Editing a minibinder against a Poribacteria tetratricopeptide repeat protein

The target was a tetratricopeptide repeat protein from a Poribacteria bacterium, possibly a single domain of it.

Target sequence: MNWDFITKIFQGSVNIERTYKSCDKALDVLKNYKKNPAAFTGEKKADMDDVVKEAEDMAKKILSFKGEKNWPGVFREMHKNLATMYLEMGRYDDAREQCNQMSAYGEVGRMDSDDIRQKINDRESGKKEQAA

Starting 90-residue binder: PTREEILEILRKVEKQVQEAAAKGGNEEATKKTEKLFKKYGLTLEQLIDYLKEKAKNRRKRMKKSGKATKADKAILKLFADSIKVLKKML

Predicted starting complex, target first:
């Protein structure tokens, strides 16, 4: 009997719900940061860093489960969460790595990976143009 | 025991396993799962039925709200993937 597998099922709904709430909060604070980066100093910057770190850690915790091939849909979605968050942070190499992982999960994973990769490329091109 | 009684036992087991995970992490939660399954004589077929019932209830809430959140979709995938694996264990 695979008790670890059954145990992960029981934790799963709560862990997924919490992860999406945390990811949404992280994406919202990153959106506000982009609108007014100057406002994010001292305690406000530290709070943002904590929120983003928590979201990253929660998604990675789900991805750390043994038997990751047992839940391909869940793992694909966690990679997508991380890719989206890294994209909004400007961590483009990390976002691409999550896209690589996501693309292993069938046509849906490949389509989502391609969509996010296009966004990464567009942002890098825009950033380079601005810096020039 | 009736189907309803088994579903209620599994709801309580799930809660106790989640509490064990919060207090002592995955190792304690795994020990609790085994202990409770043996205590109540729970089977994989009963667990599969429980997951189907949870998926049914979640789909009902999604229809009432008129909106499928990303979390809802991922949780339904958790249940579907879990049922598939559990059936291979039978």
């Amino acid at each position: 009997m695979n008790w670890d597998f059954i145990t992960k099922i029981f934790q799963g709904s709560v862990n997924i719900e919490r992860t999406y709430k945390s990811c949404d909060k992280a994406l919202d604070v990153l959106k506000n940061y982009k609108k007014n980066p100057a406002a994010f100093t001292g305690e406000k910057k530290a709070d943002m860093d904590d929120v983003v770190k928590e979201a990253e850690d929660m998604a990675k915790k789900i991805l750390s489960f043994k038997g990751e091939k047992n839940w391909p849909g869940v793992f694909r979605e966690m990679h997508k969460n991380l890719a989206t968050m890294y994209l909004e942070m400007g961590r483009y190499d990390d976002a691409r790595e999550q896209c690589n992982q996501m693309s292993a999960y069938g046509e849906v994973g490949r389509m989502d990976s391609d969509d996010i990769r296009q966004k990464i490329n567009d942002r890098e091109s825009g950033k380079k143009e601005q810096a020039a | 025991p009736t189907r309803e009684e088994i579903l209620e036992i599994l709801r309580k087991v799930e809660k106790q396993v989640q509490e064990a995970a919060a207090k002592g992490g995955n190792e304690e939660a795994t020990k609790k799962t085994e202990k409770l399954f043996k205590k109540y004589g729970l089977t994989l077929e009963q667990l599969i039925d429980y997951l189907k019932e949870k998926a049914k209830n979640r789909r009902k809430r999604m229809k009432k709200s008129g909106k499928a959140t990303k979390a809802d979709k991922a949780i339904l995938k958790l249940f579907a993937d879990s049922i598939k694996v559990l059936k291979k264990m039978l």

The site ran along the target's N-terminal helix, where W3, F5, I6, I9, F10, I16 and Y20 offered nonpolar surface, and included a second stretch around N70 to E77. Four binder helices met it. All structures and binding changes here were predicted by a computational model, and none was observed in an experiment. Each step applied several edits to the binder and was compared with the reference, the best design up to then.

The first step made A21->V, A29->L and R58->K. A21 had rested on target Q11, A29 had grazed target T7 and Q11, and R58 had formed a salt bridge with target E17. Predicted binding was essentially unchanged. L29 settled against Q11, V21 only brushed it, and K58 lost the bridge, which therefore appeared dispensable.

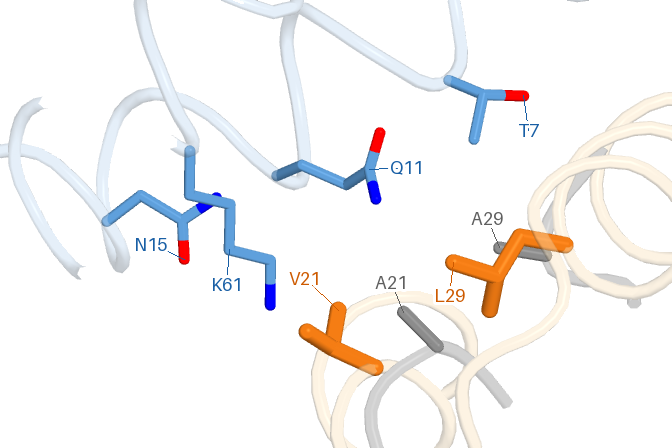
A29->L and A21->V near target T7, Q11, N15 and K61, with old side chains gray, new ones orange and target residues blue. The close-ups each come from a single predicted structure, whose polar contacts are dashed; only those that persist from model to model count as bonds in the text.

Step 2 changed helix 4 with A74->I, L78->V and D81->T. A74 had touched target Y20, L78 had nestled among target G12, S13, I16, W71 and V74, and D81 had met target W71, P72 and G73. The calculation showed no clear preference. V78 and T81 kept only W71, while I74 added target I16 and E77. The larger residue at 74 may have offset the smaller one at 78.

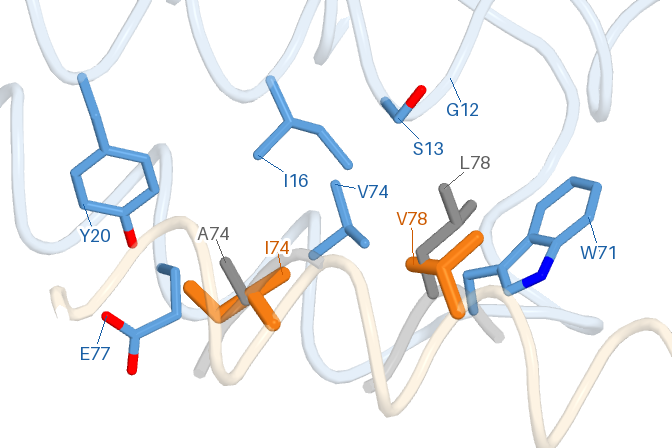
L78->V and A74->I with target I16, Y20, W71, V74 and E77.

Step 3 combined E34->N, F37->K and L86->F. E34 had lain against target W3, F37 against target W3, I6 and F10, and L86 against target F5 and I9. The result was a predicted loss. N34 hardly reached W3, K37 retained W3 alone, and F86 traded F5 for I6. A charge beside this nonpolar patch was a plausible cost, though any of the edits could have contributed.

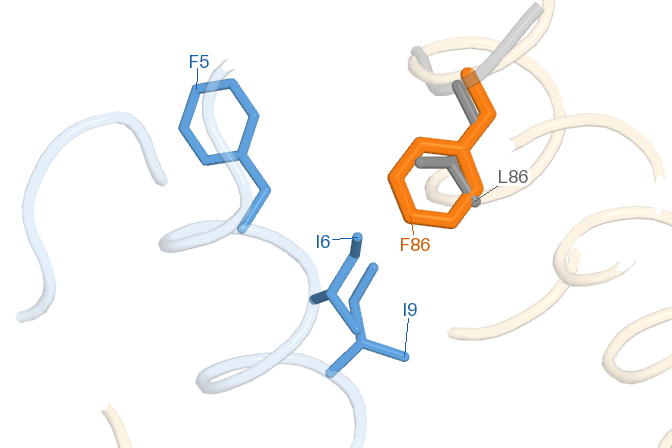
L86->F beside target F5, I6 and I9.

In step 4, L51->E and L78->A accompanied R58->K. The two leucines had covered target I9 and the hollow by target I16 and W71, respectively, and R58 had paired with target E17. The calculation strongly disfavored the set. E51 put a carboxylate against I9, A78 scarcely reached its neighbors, and K58 again lost the bridge. Since R58->K had been tolerated earlier, losing the leucines was the likelier cause.

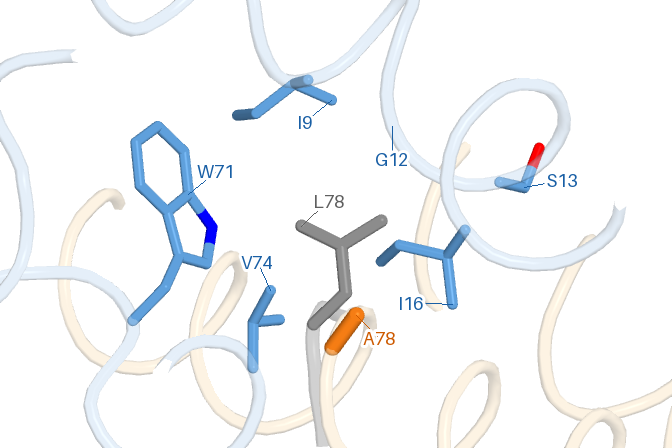
L78->A amid target I9, G12, S13, I16, W71 and V74.

Step 5 tried E14->L, T30->I and L51->K, at positions touching target F10, W3 and I9, respectively. This gave a large predicted loss. L14 added target Q11, I30 added target D4 and T7, and K51 hydrogen-bonded to the backbone of target I9 and F10. Binder Q18 and N26 each lost a hydrogen bond. Both charges at 51 had now appeared in large losses, suggesting that backbone hydrogen bonds could not repay burying a charge there.

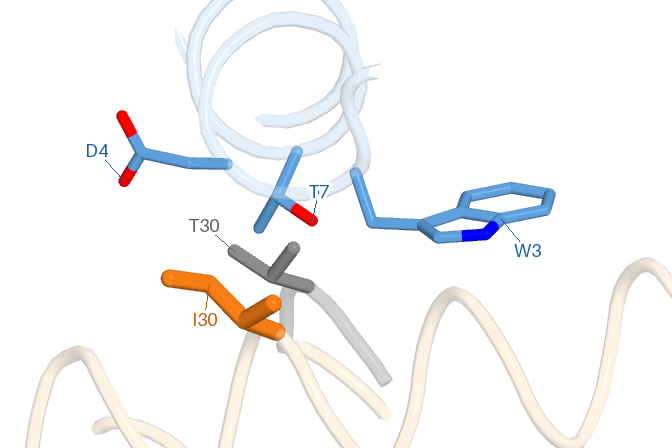
T30->I next to target W3, D4 and T7.

Step 6 brought L44->I, K54->A and V85->Q. L44 had contacted target M1, K54 had skimmed target S13, and V85 had leaned on target F5 and N70. The edits were expected neither to help nor to hurt. I44 and Q85 kept the same partners and A54 had none, so these probably peripheral positions seemed permissive.

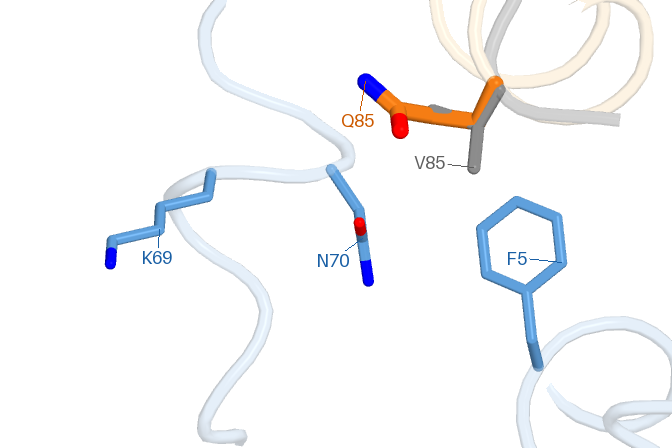
V85->Q with target F5, K69 and N70.

Step 7 made E34->D, K70->Y and L78->Q, where the old residues had touched target W3, target Y20 and the hollow by target W71, respectively. These edits were expected to hurt considerably. D34 gained a hydrogen bond to W3, and Y70 stayed on Y20. Q78 bonded to the backbone of target I9 but lost target G12, S13 and W71. With valine tolerated and alanine and glutamine both in large losses, position 78 appeared to need nonpolar bulk.

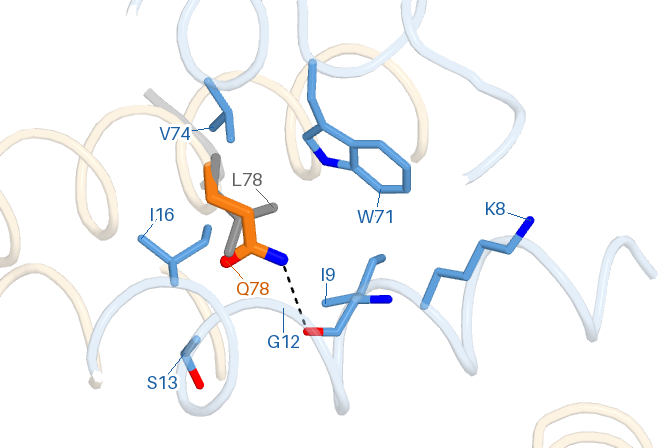
L78->Q among target I9, G12, S13, I16, W71 and V74.

Step 8 joined T30->I, K77->E and V85->Q. T30 had touched target W3, K77 had sat on target G73 near the like charge of target R76, and V85 had met target F5 and N70. The calculation favored this design, and it became the reference with all three edits. Binder E77 formed a salt bridge with R76, I30 spread across target W3, D4 and T7, and Q85 kept the old contacts. Relieving repulsion was a likely contributor, although no edit was tested alone.

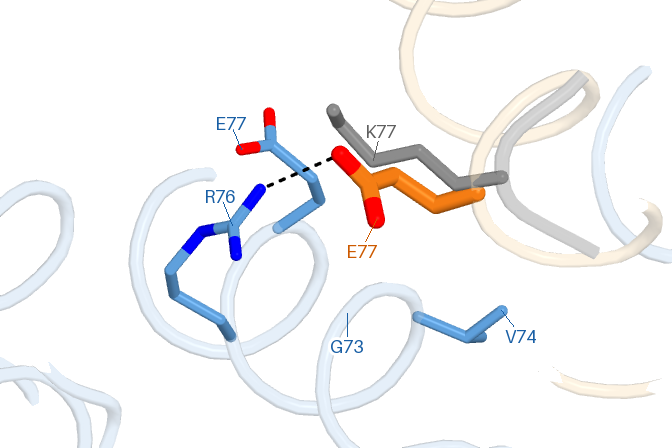
K77->E near target G73, V74, R76 and E77.

Step 9 tested L10->F, I30->E and L47->M. L10 had only grazed target F10, I30 had covered target W3, D4 and T7, and L47 had pressed on target I6 and F10. There was no appreciable predicted change. The new phenylalanine met target F10 and M47 added target I9, while E30 lost T7 and brought its charge close to D4. Extra nonpolar contact may have balanced that repulsion.

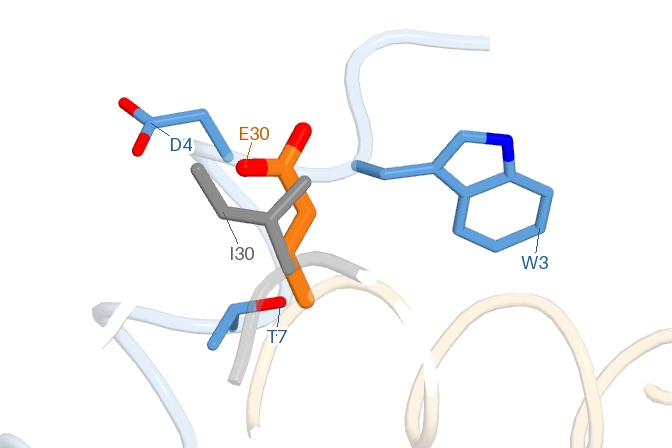
I30->E facing target W3, D4 and T7.

Step 10 introduced R3->K, A22->E and A74->L. Neither R3 nor A22 had a lasting target contact, and A74 lay against target Y20 and E77. A predicted gain followed, and this design became the reference, adding all three edits to those of step 8. K3 stayed clear of the target, E22 formed a salt bridge with target R18, and L74 extended to target I16 and V74. The new bridge and fuller packing could both have helped. The design advanced even though binder E77 lost its bridge to target R76.

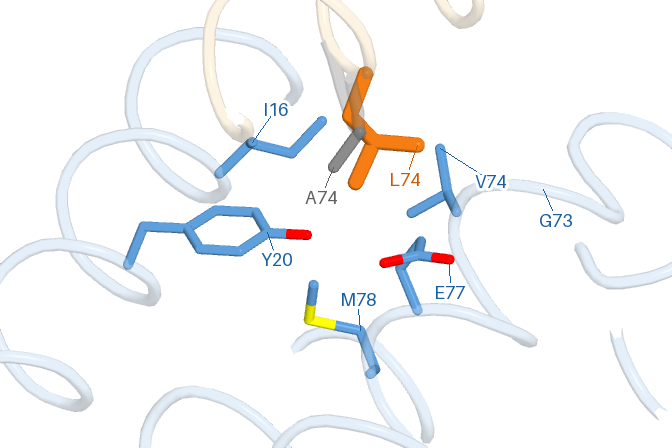
A74->L with target I16, Y20, G73, V74, E77 and M78.

Step 11 made I6->V, I30->E and F37->V. Binder I6 had been away from the interface, I30 had spanned target W3, D4 and T7, and F37 had spanned target W3, I6 and F10. The calculation rated it level with the reference. V6 made no contact, E30 again approached the like charge of D4, and V37 kept only W3. Binder L10 and L47 picked up target F10 and I9, respectively, perhaps compensating.

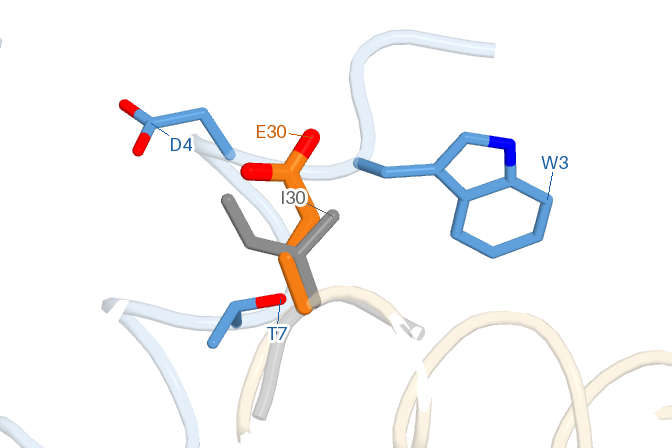
I30->E alongside target W3, D4 and T7.

Step 12 applied F37->M, K70->P and A71->G. F37 had covered target W3, I6 and F10, and the other two had touched target Y20. Predicted binding held steady. M37 retained W3 and F10, P70 stayed against Y20, and G71 made only glancing contact. Position 37 seemed not to need an aromatic ring.

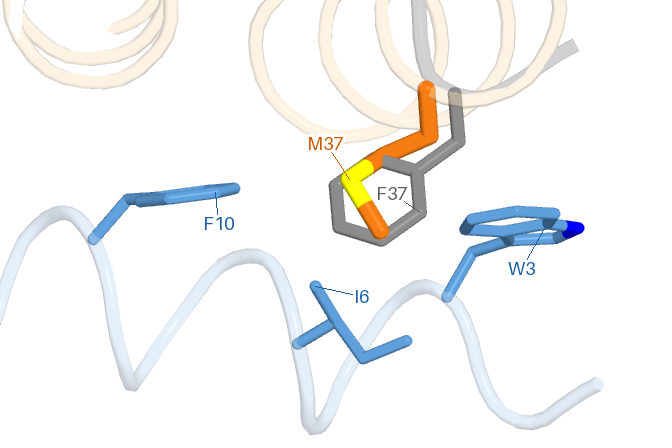
F37->M against target W3, I6 and F10.

Step 13 comprised V17->E, Q18->W and N26->H. V17 had rested on target F10, Q18 had bonded to that residue's backbone and touched target V14, and N26 had brushed target D4, T7 and Q11. Neither a gain nor a loss was predicted. Binder E17 hydrogen-bonded to Q11 and H26 to D4, while W18 gave up the backbone bond and lay on target V14 and R18. These exchanges may have cancelled out.

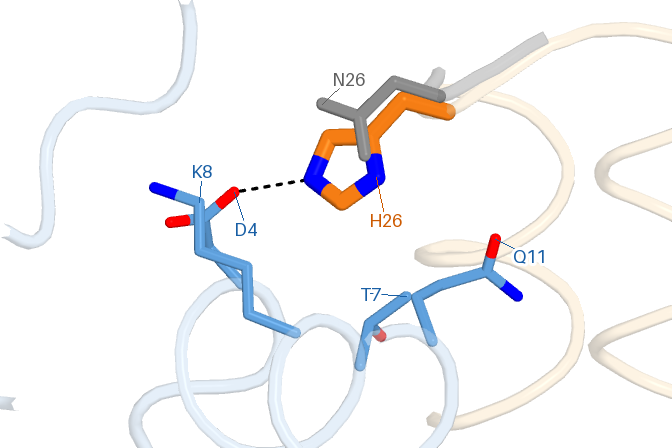
N26->H near target D4, T7, K8 and Q11.

Step 14 used I30->S, F37->L and Q85->M. I30 had contacted target W3, D4 and T7, F37 target W3, I6 and F10, and Q85 target F5 and N70. The calculation could not separate it from the reference. S30 hardly reached its partners, L37 lost F10, and M85 lost N70. The contacts did not explain why this cost so little.

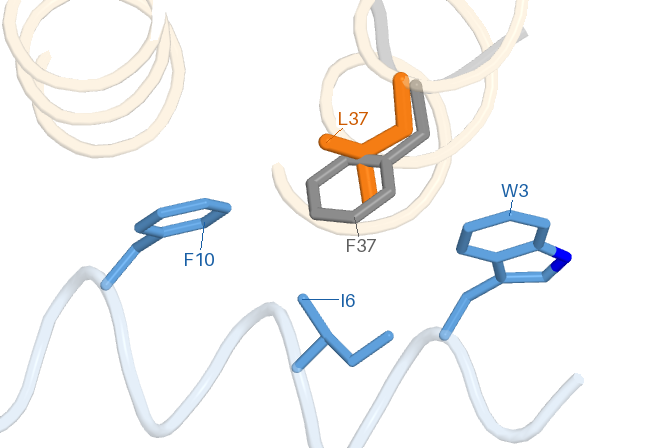
F37->L beside target W3, I6 and F10.

Step 15 made K38->E, L47->N and L74->K. K38 had skimmed target W3, L47 had pressed on target I6 and F10, and L74 had lain among target I16, Y20, V74 and E77. The predicted loss was large. E38 made no lasting contact, N47 withdrew to faint ones, and K74 lost I16 and V74 while nearing the positive charge of target R76. Polar groups at two nonpolar contacts probably did the damage, in unknown shares.

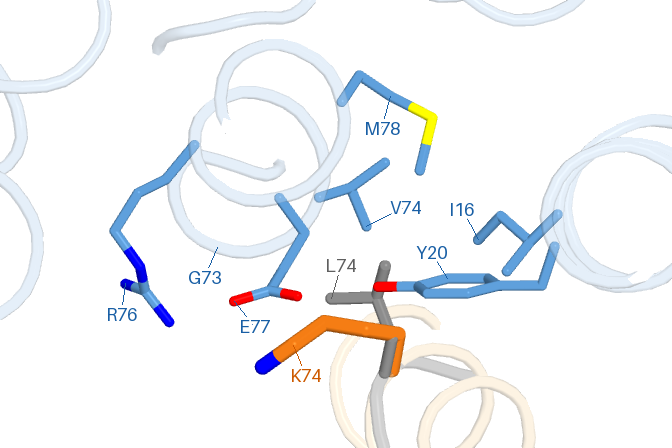
L74->K with target I16, Y20, V74, R76 and E77.

Step 16 tried E14->V, K38->M and K54->Q. E14 had touched target F10, while K38 and K54 had grazed target W3 and S13, respectively. The expected effect was negligible. Binder V14 stayed on F10, M38 still only grazed W3, and Q54 lost contact, so little seemed to depend on these side chains.

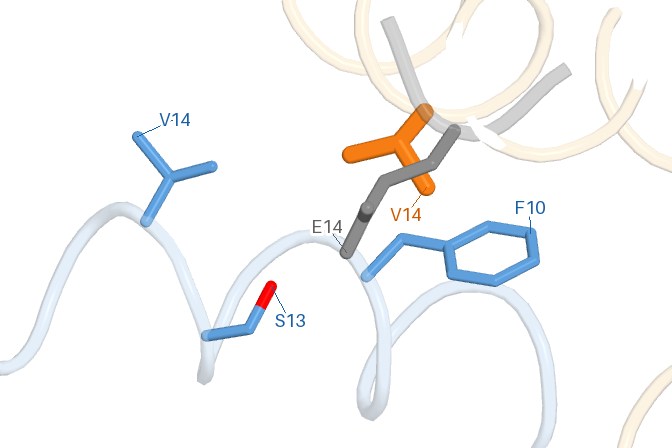
E14->V near target F10, S13 and V14.

The best design was that of step 10, carrying R3->K, A22->E, T30->I, A74->L, K77->E and V85->Q. The calculation favored it over the start and modelled its interface with confidence.

Final sequence: PTKEEILEILRKVEKQVQEAAEKGGNEEAIKKTEKLFKKYGLTLEQLIDYLKEKAKNRRKRMKKSGKATKADKLILELFADSIKQLKKML

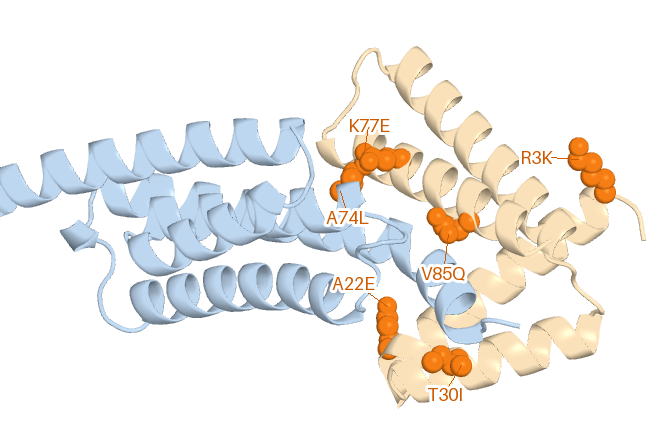
The final complex, with the target pale blue, the binder pale orange and side chains that differ from the start as orange spheres.

Overall, the predictions favored nonpolar side chains at the center of this interface, though every inference rested on grouped edits. The clearest were leucine or methionine at binder 47 against target I6 and F10, leucine at 51 against target I9, and leucine at 78 by target I16 and W71, with valine tolerated there. Leucine at 74 suited the surface by target Y20, and position 37 accepted several nonpolar residues over target W3. At the rim, the favored designs carried glutamate at 22, opposite target R18, and at 77, near target R76, although the latter bridge did not persist. Positions 30, 54 and 85 were permissive. The changes to avoid, by these predictions, were a charge at 51, alanine or glutamine at 78, asparagine at 47, and lysine at 37 or 74.